Nanobody changes against glutathione S-transferase

The starting design was a nanobody (VHH) modelled against a largely helical surface of an amniote glutathione S-transferase, touching it with all three CDR loops and part of its framework. All structures and binding outcomes here were computed, not measured.

Target sequence: MQGRDIISLYTFERNNPKHSQVFSGHSLPRHLARTYGLYGKDQREAALLDMVNDGVEDLRLKYIQLIYQNYESGKAAYVEALPGQLRPFENLLSKNHGGKAFIVGDHISFADYNLVELMRNHLVLAAGCLASCPLLAAYVERVSARPHLRTYLESAAHCDRPINGNGKQ

Starting nanobody: QVQLVESGGGLVQAGGSLRLSCAASGFTVEGRYMAWYRQAPGKEREWVAAIVGDGDTTKYADSVKGRFTISRDNAKNTVYLQMNSLKPEDTAVYYCYVLLVRVYWGQGTQVTVSA

Predicted starting complex, target first:
């Protein structure tokens, strides 16, 4: 239930740069994460999650720039650069139980949902983009397969919703 | 268990038509995000067309708009790509794609368009 609500919140409204400030990236997900226990087991993990999530949002801003400002002329170069942009996440996973747990720690967090949502958007943009990041690919599949999230991802509510407000993907 | 099997490729002269089929098993195509991609020799796979949702919303790459039509037949669990007015630059291996918990690909079907 919580994962579905958080992913739904991020899927459509975050990728629309003309949308209301209410859905600006960092403040709303952190509030929901604190409310639903998705912010690590202690202050150390919470700080690591903030750092990881900032990295996710840095990539999201580049993605938004491509989608809304430079899609046709910029897509090929963006996709070519993706393996390098994704490698830090692959490296983080490799250092946490060999990539078999979560991005930070042993429990799912808001940063996992944010990262997985962004990765799934990138798999639509460039279906092979995780080929050089096998831990990240397995992680995206594993988190996507969580029962409540899987039900949402397979639902009409998700599938009928455009990824980006301008229809590009 | 999830399997996508493409068919309908072949050799065709410029201006001709082909219809590709993607027979799916292990999941139901209805409502899902499904797509066709293509890969020319020495190039990355590129997106061609997609279909999603209960209303069968379709989208196309600019290079194929007006010439290609993606559709599906839920009773046959099959996705199609009707390709008209084919050009030599459409020559590629065409792949069926579905995003479920992960990406699944078919084996591909070769389309060759001669001048």
């Amino acid at each position: 239930m919580q994962g579905r609500d958080i992913i739904s919140l991020y899927t459509f409204e975050r990728n629309n740069p003309k949308h209301s400030q209410v859905f600006s990236g960092h403040s709303l997900p952190r509030h929901l994460a604190r409310t639903y226990g998705l912010y690590g087991k202690d202050q150390r993990e919470a700080a690591l999650l903030d750092m990881v999530n900032d990295g996710v949002e840095d990539l999201r801003l580049k993605y938004i720039q491509l989608i809304y400002q430079n899609y046709e002329s910029g897509k090929a170069a963006y996709v070519e650069a993706l393996p390098g942009q994704l490698r830090p996440f692959e490296n983080l996973l490799s250092k946490n139980h060999g990539g078999k747990a979560f991005i930070v720690g042993d429990h799912i967090s808001f940063a996992d949902y944010n990262l997985v949502e962004l990765m799934r958007n990138h798999l639509v943009l460039a279906a092979g983009c995780l080929a050089s990041c096998p831990l990240l690919a397995a992680y995206v599949e594993r988190v996507s397969a969580r029962p409540h999230l899987r039900t949402y991802l397979e639902s009409a509510a998700h599938c009928d919703r455009p990824i980006n407000g301008n229809g590009k993907q | 268990q999830v399997q996508l099997v493409e068919s309908g490729g072949g050799l065709v002269q410029a201006g001709g038509s082909l219809r590709l089929s993607c027979a799916a098993s292990g999941f139901t195509v209805e409502g899902r995000y499904m797509a066709w991609y293509r890969q020319a020799p020495g190039k990355e796979r590129e997106w061609v067309a997609a279909i999603v949702g209960d209303g069968d919303t379709t989208k196309y790459a600019d290079s194929v708009k007006g010439r290609f039509t993606i559709s599906r037949d839920n009773a046959k669990n099959t996705v199609y790509l009707q390709m008209n007015s084919l050009k030599p630059e459409d020559t590629a291996v065409y792949y069926c794609y579905v995003l479920l918990v992960r990406v699944y690909w078919g084996q591909g079907t070769q389309v060759t368009v001669s001048a």

Numbering is sequential along each chain, not by an antibody scheme. In CDR3, the binder's Y97 and V103 met the target's L123, its L99 and L100 met the target's R120, and its V101 and R102 lay against the target's E141. In CDR1, R32 formed a salt bridge with target E154, and Y33 contacted target V124 and Q169. CDR2 placed V52 on target C159 and D54 beside target D160. Framework residues Y37 and W105 rested on target A127.

Round 1 changed Y to F at position 97. Judged against the starting design, the variant's predicted hold on the target was looser. The tyrosine had hydrogen-bonded to the backbone of target L123 and rested on A127, whereas the variant could not be placed reliably. Phenylalanine keeps the ring but lacks the hydroxyl, so that bond may have helped seat an aromatic ring here.

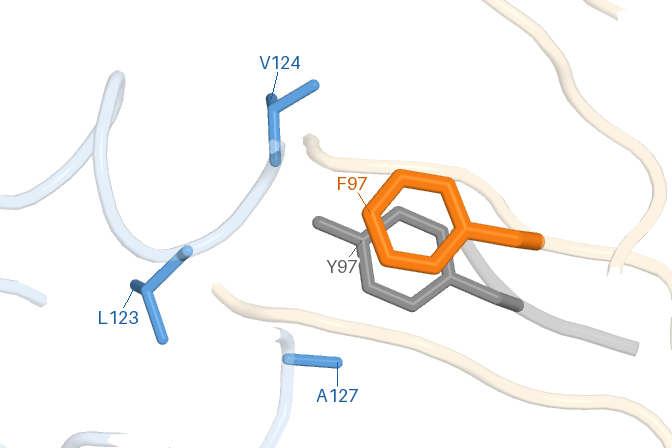
Y to F at position 97, with the old side chain gray, the new one orange, and target L123, V124 and A127 blue. In every panel, a dashed line is a polar contact in that particular model; only those that persist from model to model count as bonds in the text.

Round 2 tried V to R at position 101. Predicted verdict: loss. The valine had nestled among the target's helical residues E141, S144, A145 and R150. With arginine, no dependable binding arrangement emerged. Although it could in principle pair with E141, its length and a charge matching that of R150 probably suited this spot poorly.

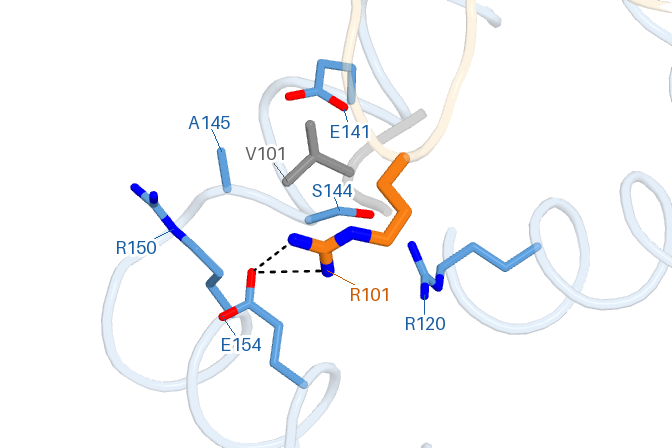
V to R at position 101, with target E141, S144, A145 and R150.

When Y to R at position 97 was introduced in round 3, predicted binding declined. The nanobody's placement became uncertain, leaving nothing to compare with the tyrosine's contacts to target L123 and A127. Arginine can donate hydrogen bonds, but a flexible, charged side chain was plausibly a poor match for this nonpolar patch.

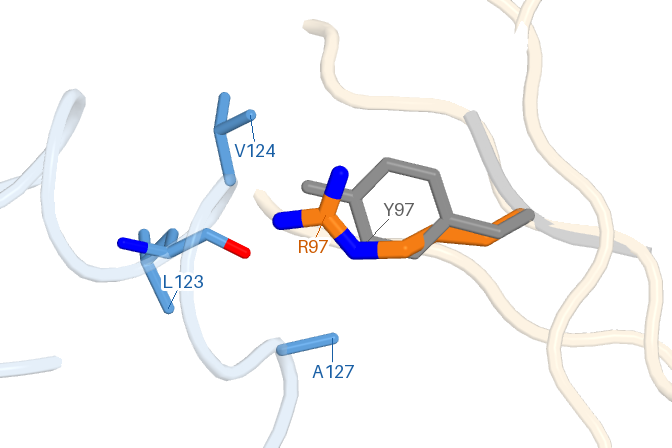
Y to R at position 97, laid onto the earlier pose, with target L123, V124 and A127.

Round 4 changed V to A at position 103, and the modelled hold was looser than that of the running best. The valine had pressed against target L123, and the alanine variant had no trustworthy pose. A lone methyl group may have been too short to maintain that hydrophobic contact.

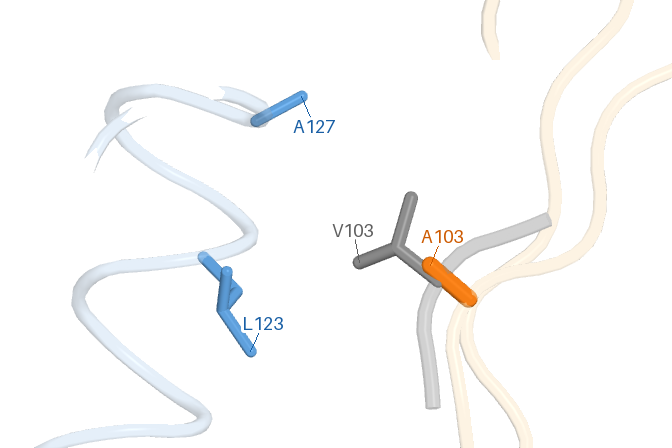
V to A at position 103, with target L123 and A127.

Round 5 combined R to N at position 32, G to D at position 53 and L to E at position 99. Computed verdict: loss. Previously, R32 had paired with target E154, G53 had grazed target C159 and D160, and L99 had leaned on target R120. The variant's position was unresolved. Removing a positive charge and adding negative ones may have been costly at a site rich in acidic residues, but no single change could be blamed.

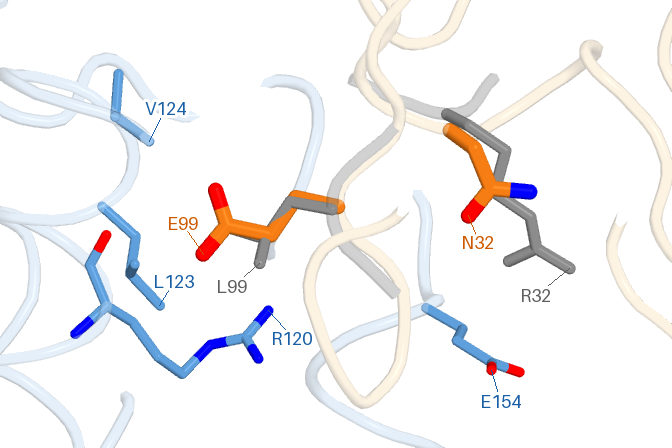
L to E at position 99 and R to N at position 32, laid onto the earlier pose, with target R120, L123, V124 and E154.

When round 6 introduced D to K at position 54 into the still unchanged starting design, predicted binding improved. The aspartate had made a backbone hydrogen bond to target D160 while holding its own negative charge close to that residue. Lysine kept the bond and removed the repulsion, which probably explained the gain. This variant became the running best.

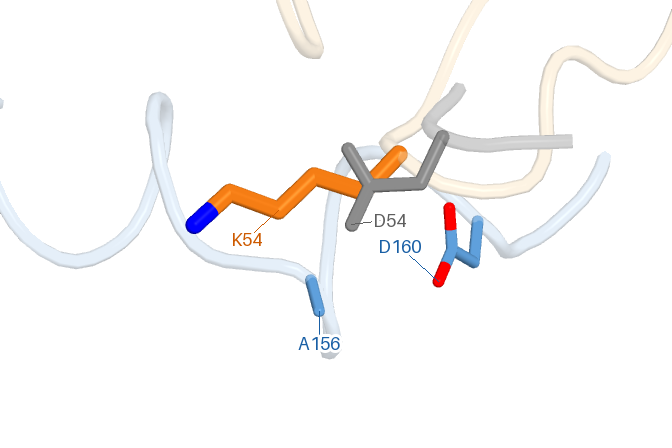
D to K at position 54, with target A156 and D160.

Round 7 changed G to V at position 31. Against the running best, the predicted hold was much firmer. Glycine in this CDR1 position had only brushed target C159, while valine packed against both A156 and C159. A compact hydrophobic side chain seemed to fill unused space against these small residues, and V31 was carried forward with K54.

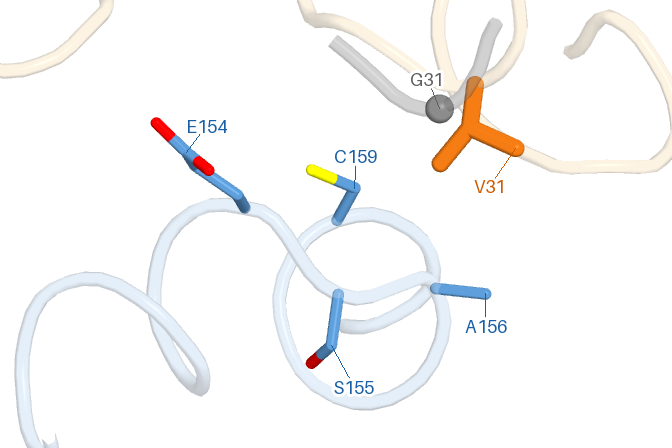
G to V at position 31, with target E154, S155, A156 and C159.

Round 8 tested Y to R at position 33. Predicted verdict: gain. In the running best, the tyrosine had rested on target V124. Arginine kept that contact and also reached target I163. Both partners are hydrophobic, which suggested that the benefit came from the reach of its long side chain. R33 was kept.

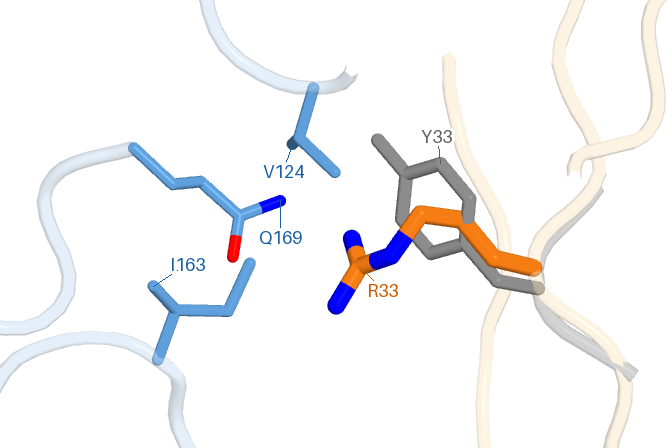
Y to R at position 33, with target V124, I163 and Q169.

When R to S at position 33 followed in round 9, predicted binding declined sharply. Where arginine had spanned target V124 and I163, serine left the nanobody without a reliable placement. It was presumably too short to cover a surface that both tyrosine and arginine could reach.

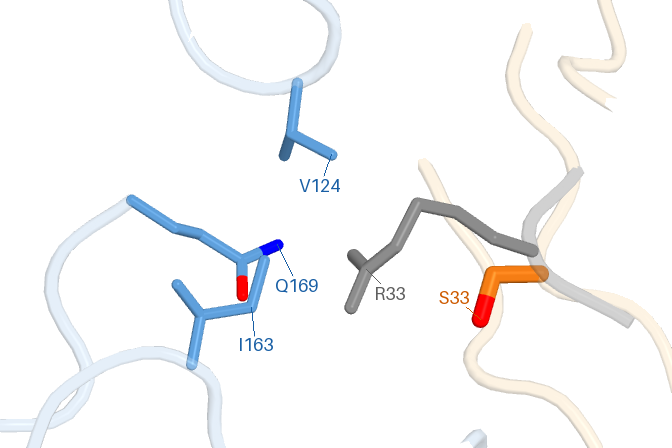
R to S at position 33, laid onto the earlier pose, with target V124, I163 and Q169.

Round 10 changed V back to G at position 31, and the computed hold was far looser. The contact with target A156 disappeared and only a slight touch on C159 remained. Elsewhere, the binder's K59 stopped packing against target Q169. The reversal supported the value of the valine's packing, and V31 stayed.

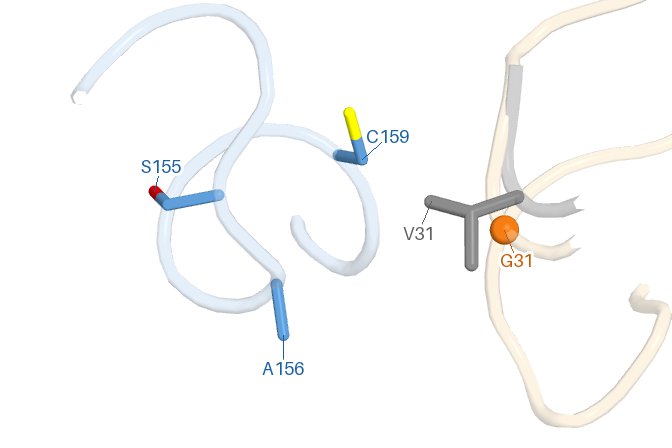
V to G at position 31, with target S155, A156 and C159.

Round 11 combined K to R at position 54, K to R at position 59 and Y to I at position 97. Predicted verdict: gain. R54 retained the backbone bond to target D160, formed a salt bridge with it, and lay against both it and A156. R59, also in CDR2, kept the lysine's bond to the backbone of target G167 and its packing on Q169, and added a hydrogen bond to Q169. I97 gave up the bond to target L123 and scarcely reached A127.

Meanwhile, the binder's Y37 gained a bond to the backbone of target A127 and its V103 settled against that residue, while its R32 lost packing on target E154. All three changes were carried forward, though none could be credited alone. The tyrosine's hydrogen bond was evidently dispensable in this combination.

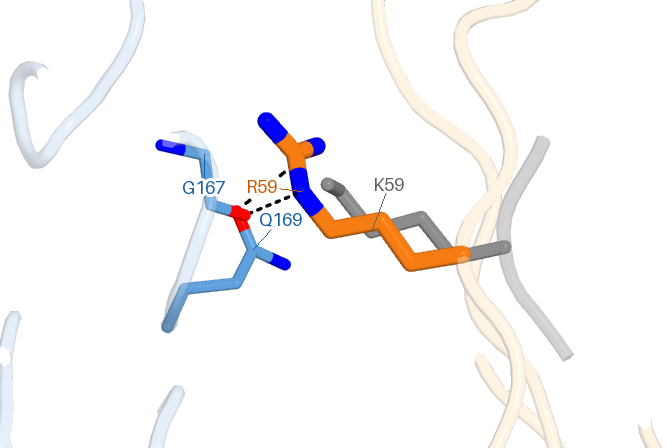
K to R at position 59, with target G167 and Q169.

When L to V at position 100 entered the running best in round 12, predicted binding fell steeply. The backbone hydrogen bond to target R120 survived. Farther away, R33 exchanged its bond to target Q169 for one to the backbone of target R161, and R32 regained packing on target E154. Valine branches close to the backbone and may have strained CDR3, but the contacts did not explain so large a loss.

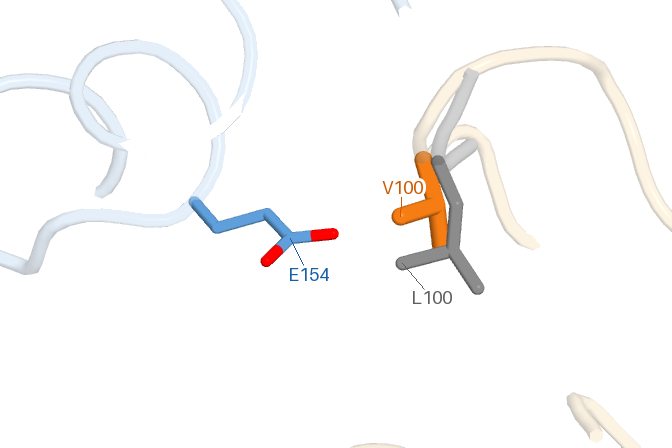
L to V at position 100, with target E154.

Round 13 changed R to V at position 54. The predicted hold was neither appreciably firmer nor looser, so R54 stayed. Valine kept the backbone bond and packing with target D160 but lost the salt bridge and the contact with A156. The binder's L99 and L100 picked up contacts with target L123 and E154, respectively. Together with round 6, this suggested that avoiding a negative charge here mattered more than supplying a positive one.

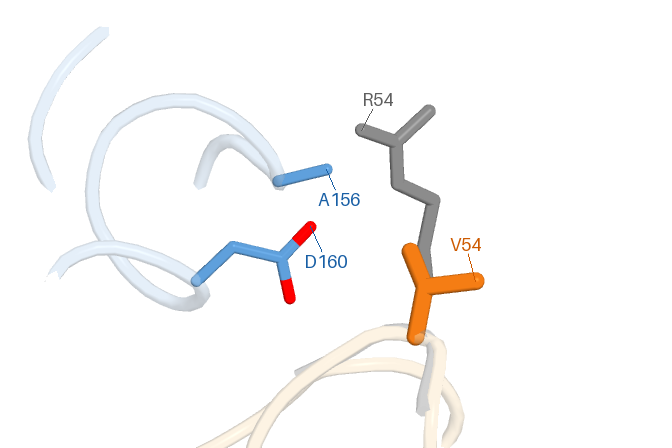
R to V at position 54, with target A156 and D160.

Round 14 tried R to G at position 59. Computed verdict: about neutral. The arginine's bonds to target G167 and Q169 vanished, and glycine made no lasting contact, although the binder's L100 gained one with target E154. Those polar bonds to a target loop apparently added little overall. The running best retained R59.

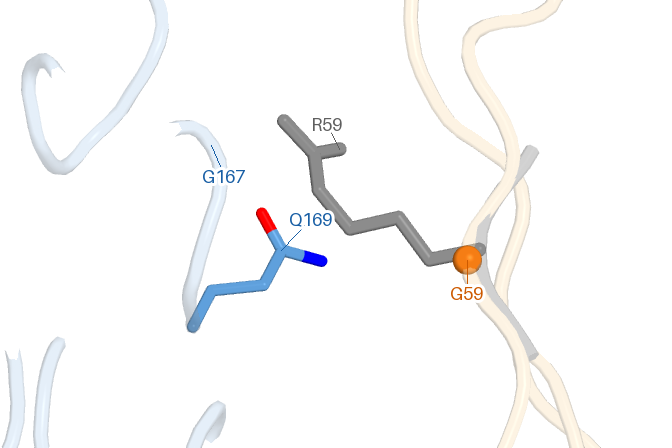
R to G at position 59, with target G167 and Q169.

When round 15 introduced G to K at position 53, L to I at position 99 and V to S at position 101, predicted binding declined greatly. G53 had skimmed target C159 and D160, L99 had met target R120, and V101 had sat among target E141, S144, A145 and R150. No convincing pose remained. Small, polar serine may have filled the valine's place badly, but bulk at 53 or altered branching at 99 could also have been responsible.

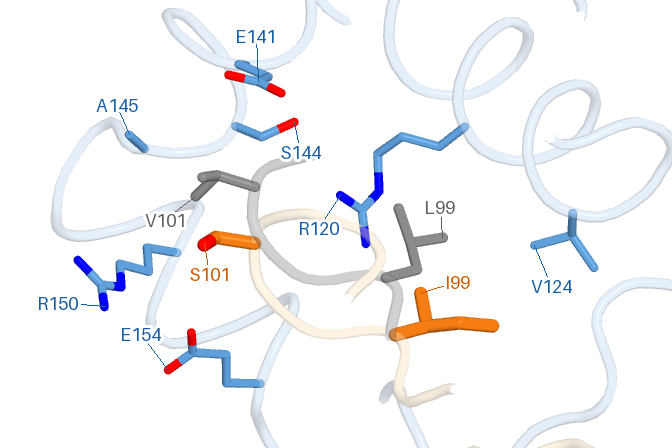
V to S at position 101 and L to I at position 99, with target R120, E141, S144, A145 and R150.

Round 16 changed R to Y at position 59, and the modelled hold was looser than the running best's. Tyrosine lay against target P162, N166 and G167 in place of the arginine's hydrogen bonds, and the nanobody shifted. Its R33 left target V124 and Q169 for H158, and its Y37 lost the bond to target A127. Since glycine had been tolerated, the ring's displacement of the interface was a likelier cause than the absence of arginine.

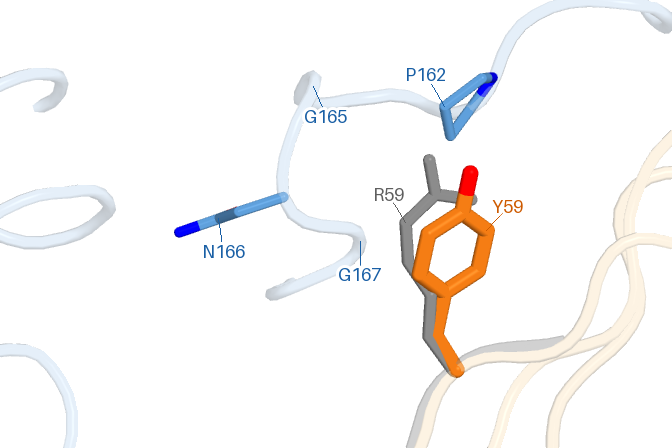
R to Y at position 59, with the old binder laid onto the new pose beside target P162, G165, N166 and G167.

Round 17 tested T to D at position 28. Predicted verdict: a large loss. Neither residue was in steady contact with the target, yet further along CDR1, V31 lost target A156 and R33 lost target V124 and Q169. Aspartate may have altered the loop's shape or electrostatics, though no direct contact accounted for the effect.

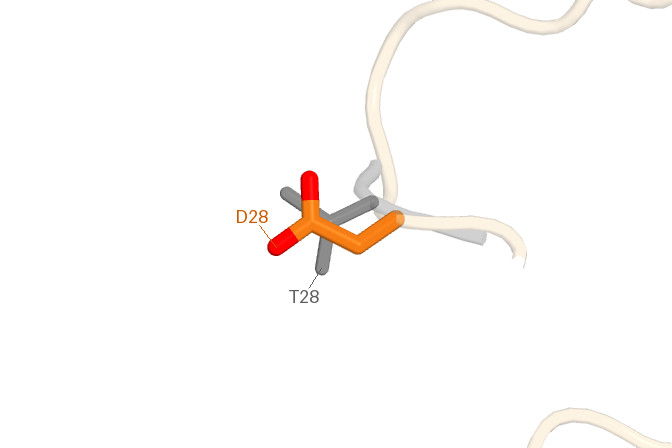
T to D at position 28, with no target residue near enough to be drawn.

The best design overall came from round 11 and was predicted to bind far better than the start. It carried G to V at position 31, Y to R at position 33, D to R at position 54, K to R at position 59 and Y to I at position 97.

Final nanobody: QVQLVESGGGLVQAGGSLRLSCAASGFTVEVRRMAWYRQAPGKEREWVAAIVGRGDTTRYADSVKGRFTISRDNAKNTVYLQMNSLKPEDTAVYYCIVLLVRVYWGQGTQVTVSA

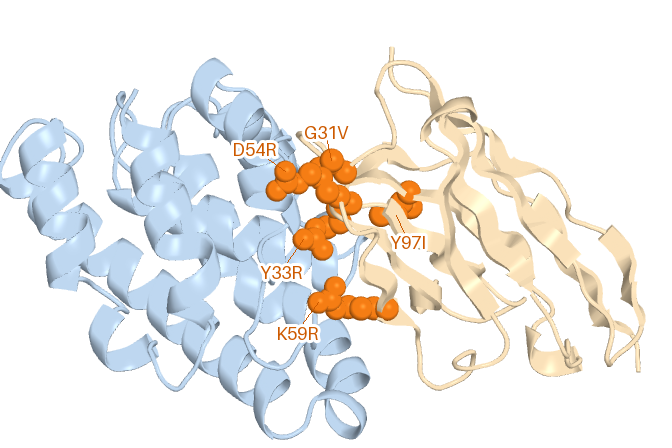
The final complex, with the target pale blue, the binder pale orange and side chains that differ from the start as orange spheres.

The predictions favored a binder with a compact hydrophobic residue at 31 against target A156 and C159, and a long side chain at 33 across target V124 and I163. Beside target D160, position 54 could be positive or neutral. In CDR3 they favored leucine at 100, valine at 101 between target E141 and R150, and valine at 103 on target L123. The best model also kept salt bridges from R32 and R102 to target E154 and E141, and Y37 and W105 on target A127, although none was tested alone. Position 59 accepted arginine or glycine.

The predictions disfavored aspartate at 28 or 54, shrinking 31, 33 or 103, valine at 100, arginine at 101 and tyrosine at 59. At 97, phenylalanine and arginine both fared worse than tyrosine, and isoleucine was supported only alongside the arginines at 54 and 59.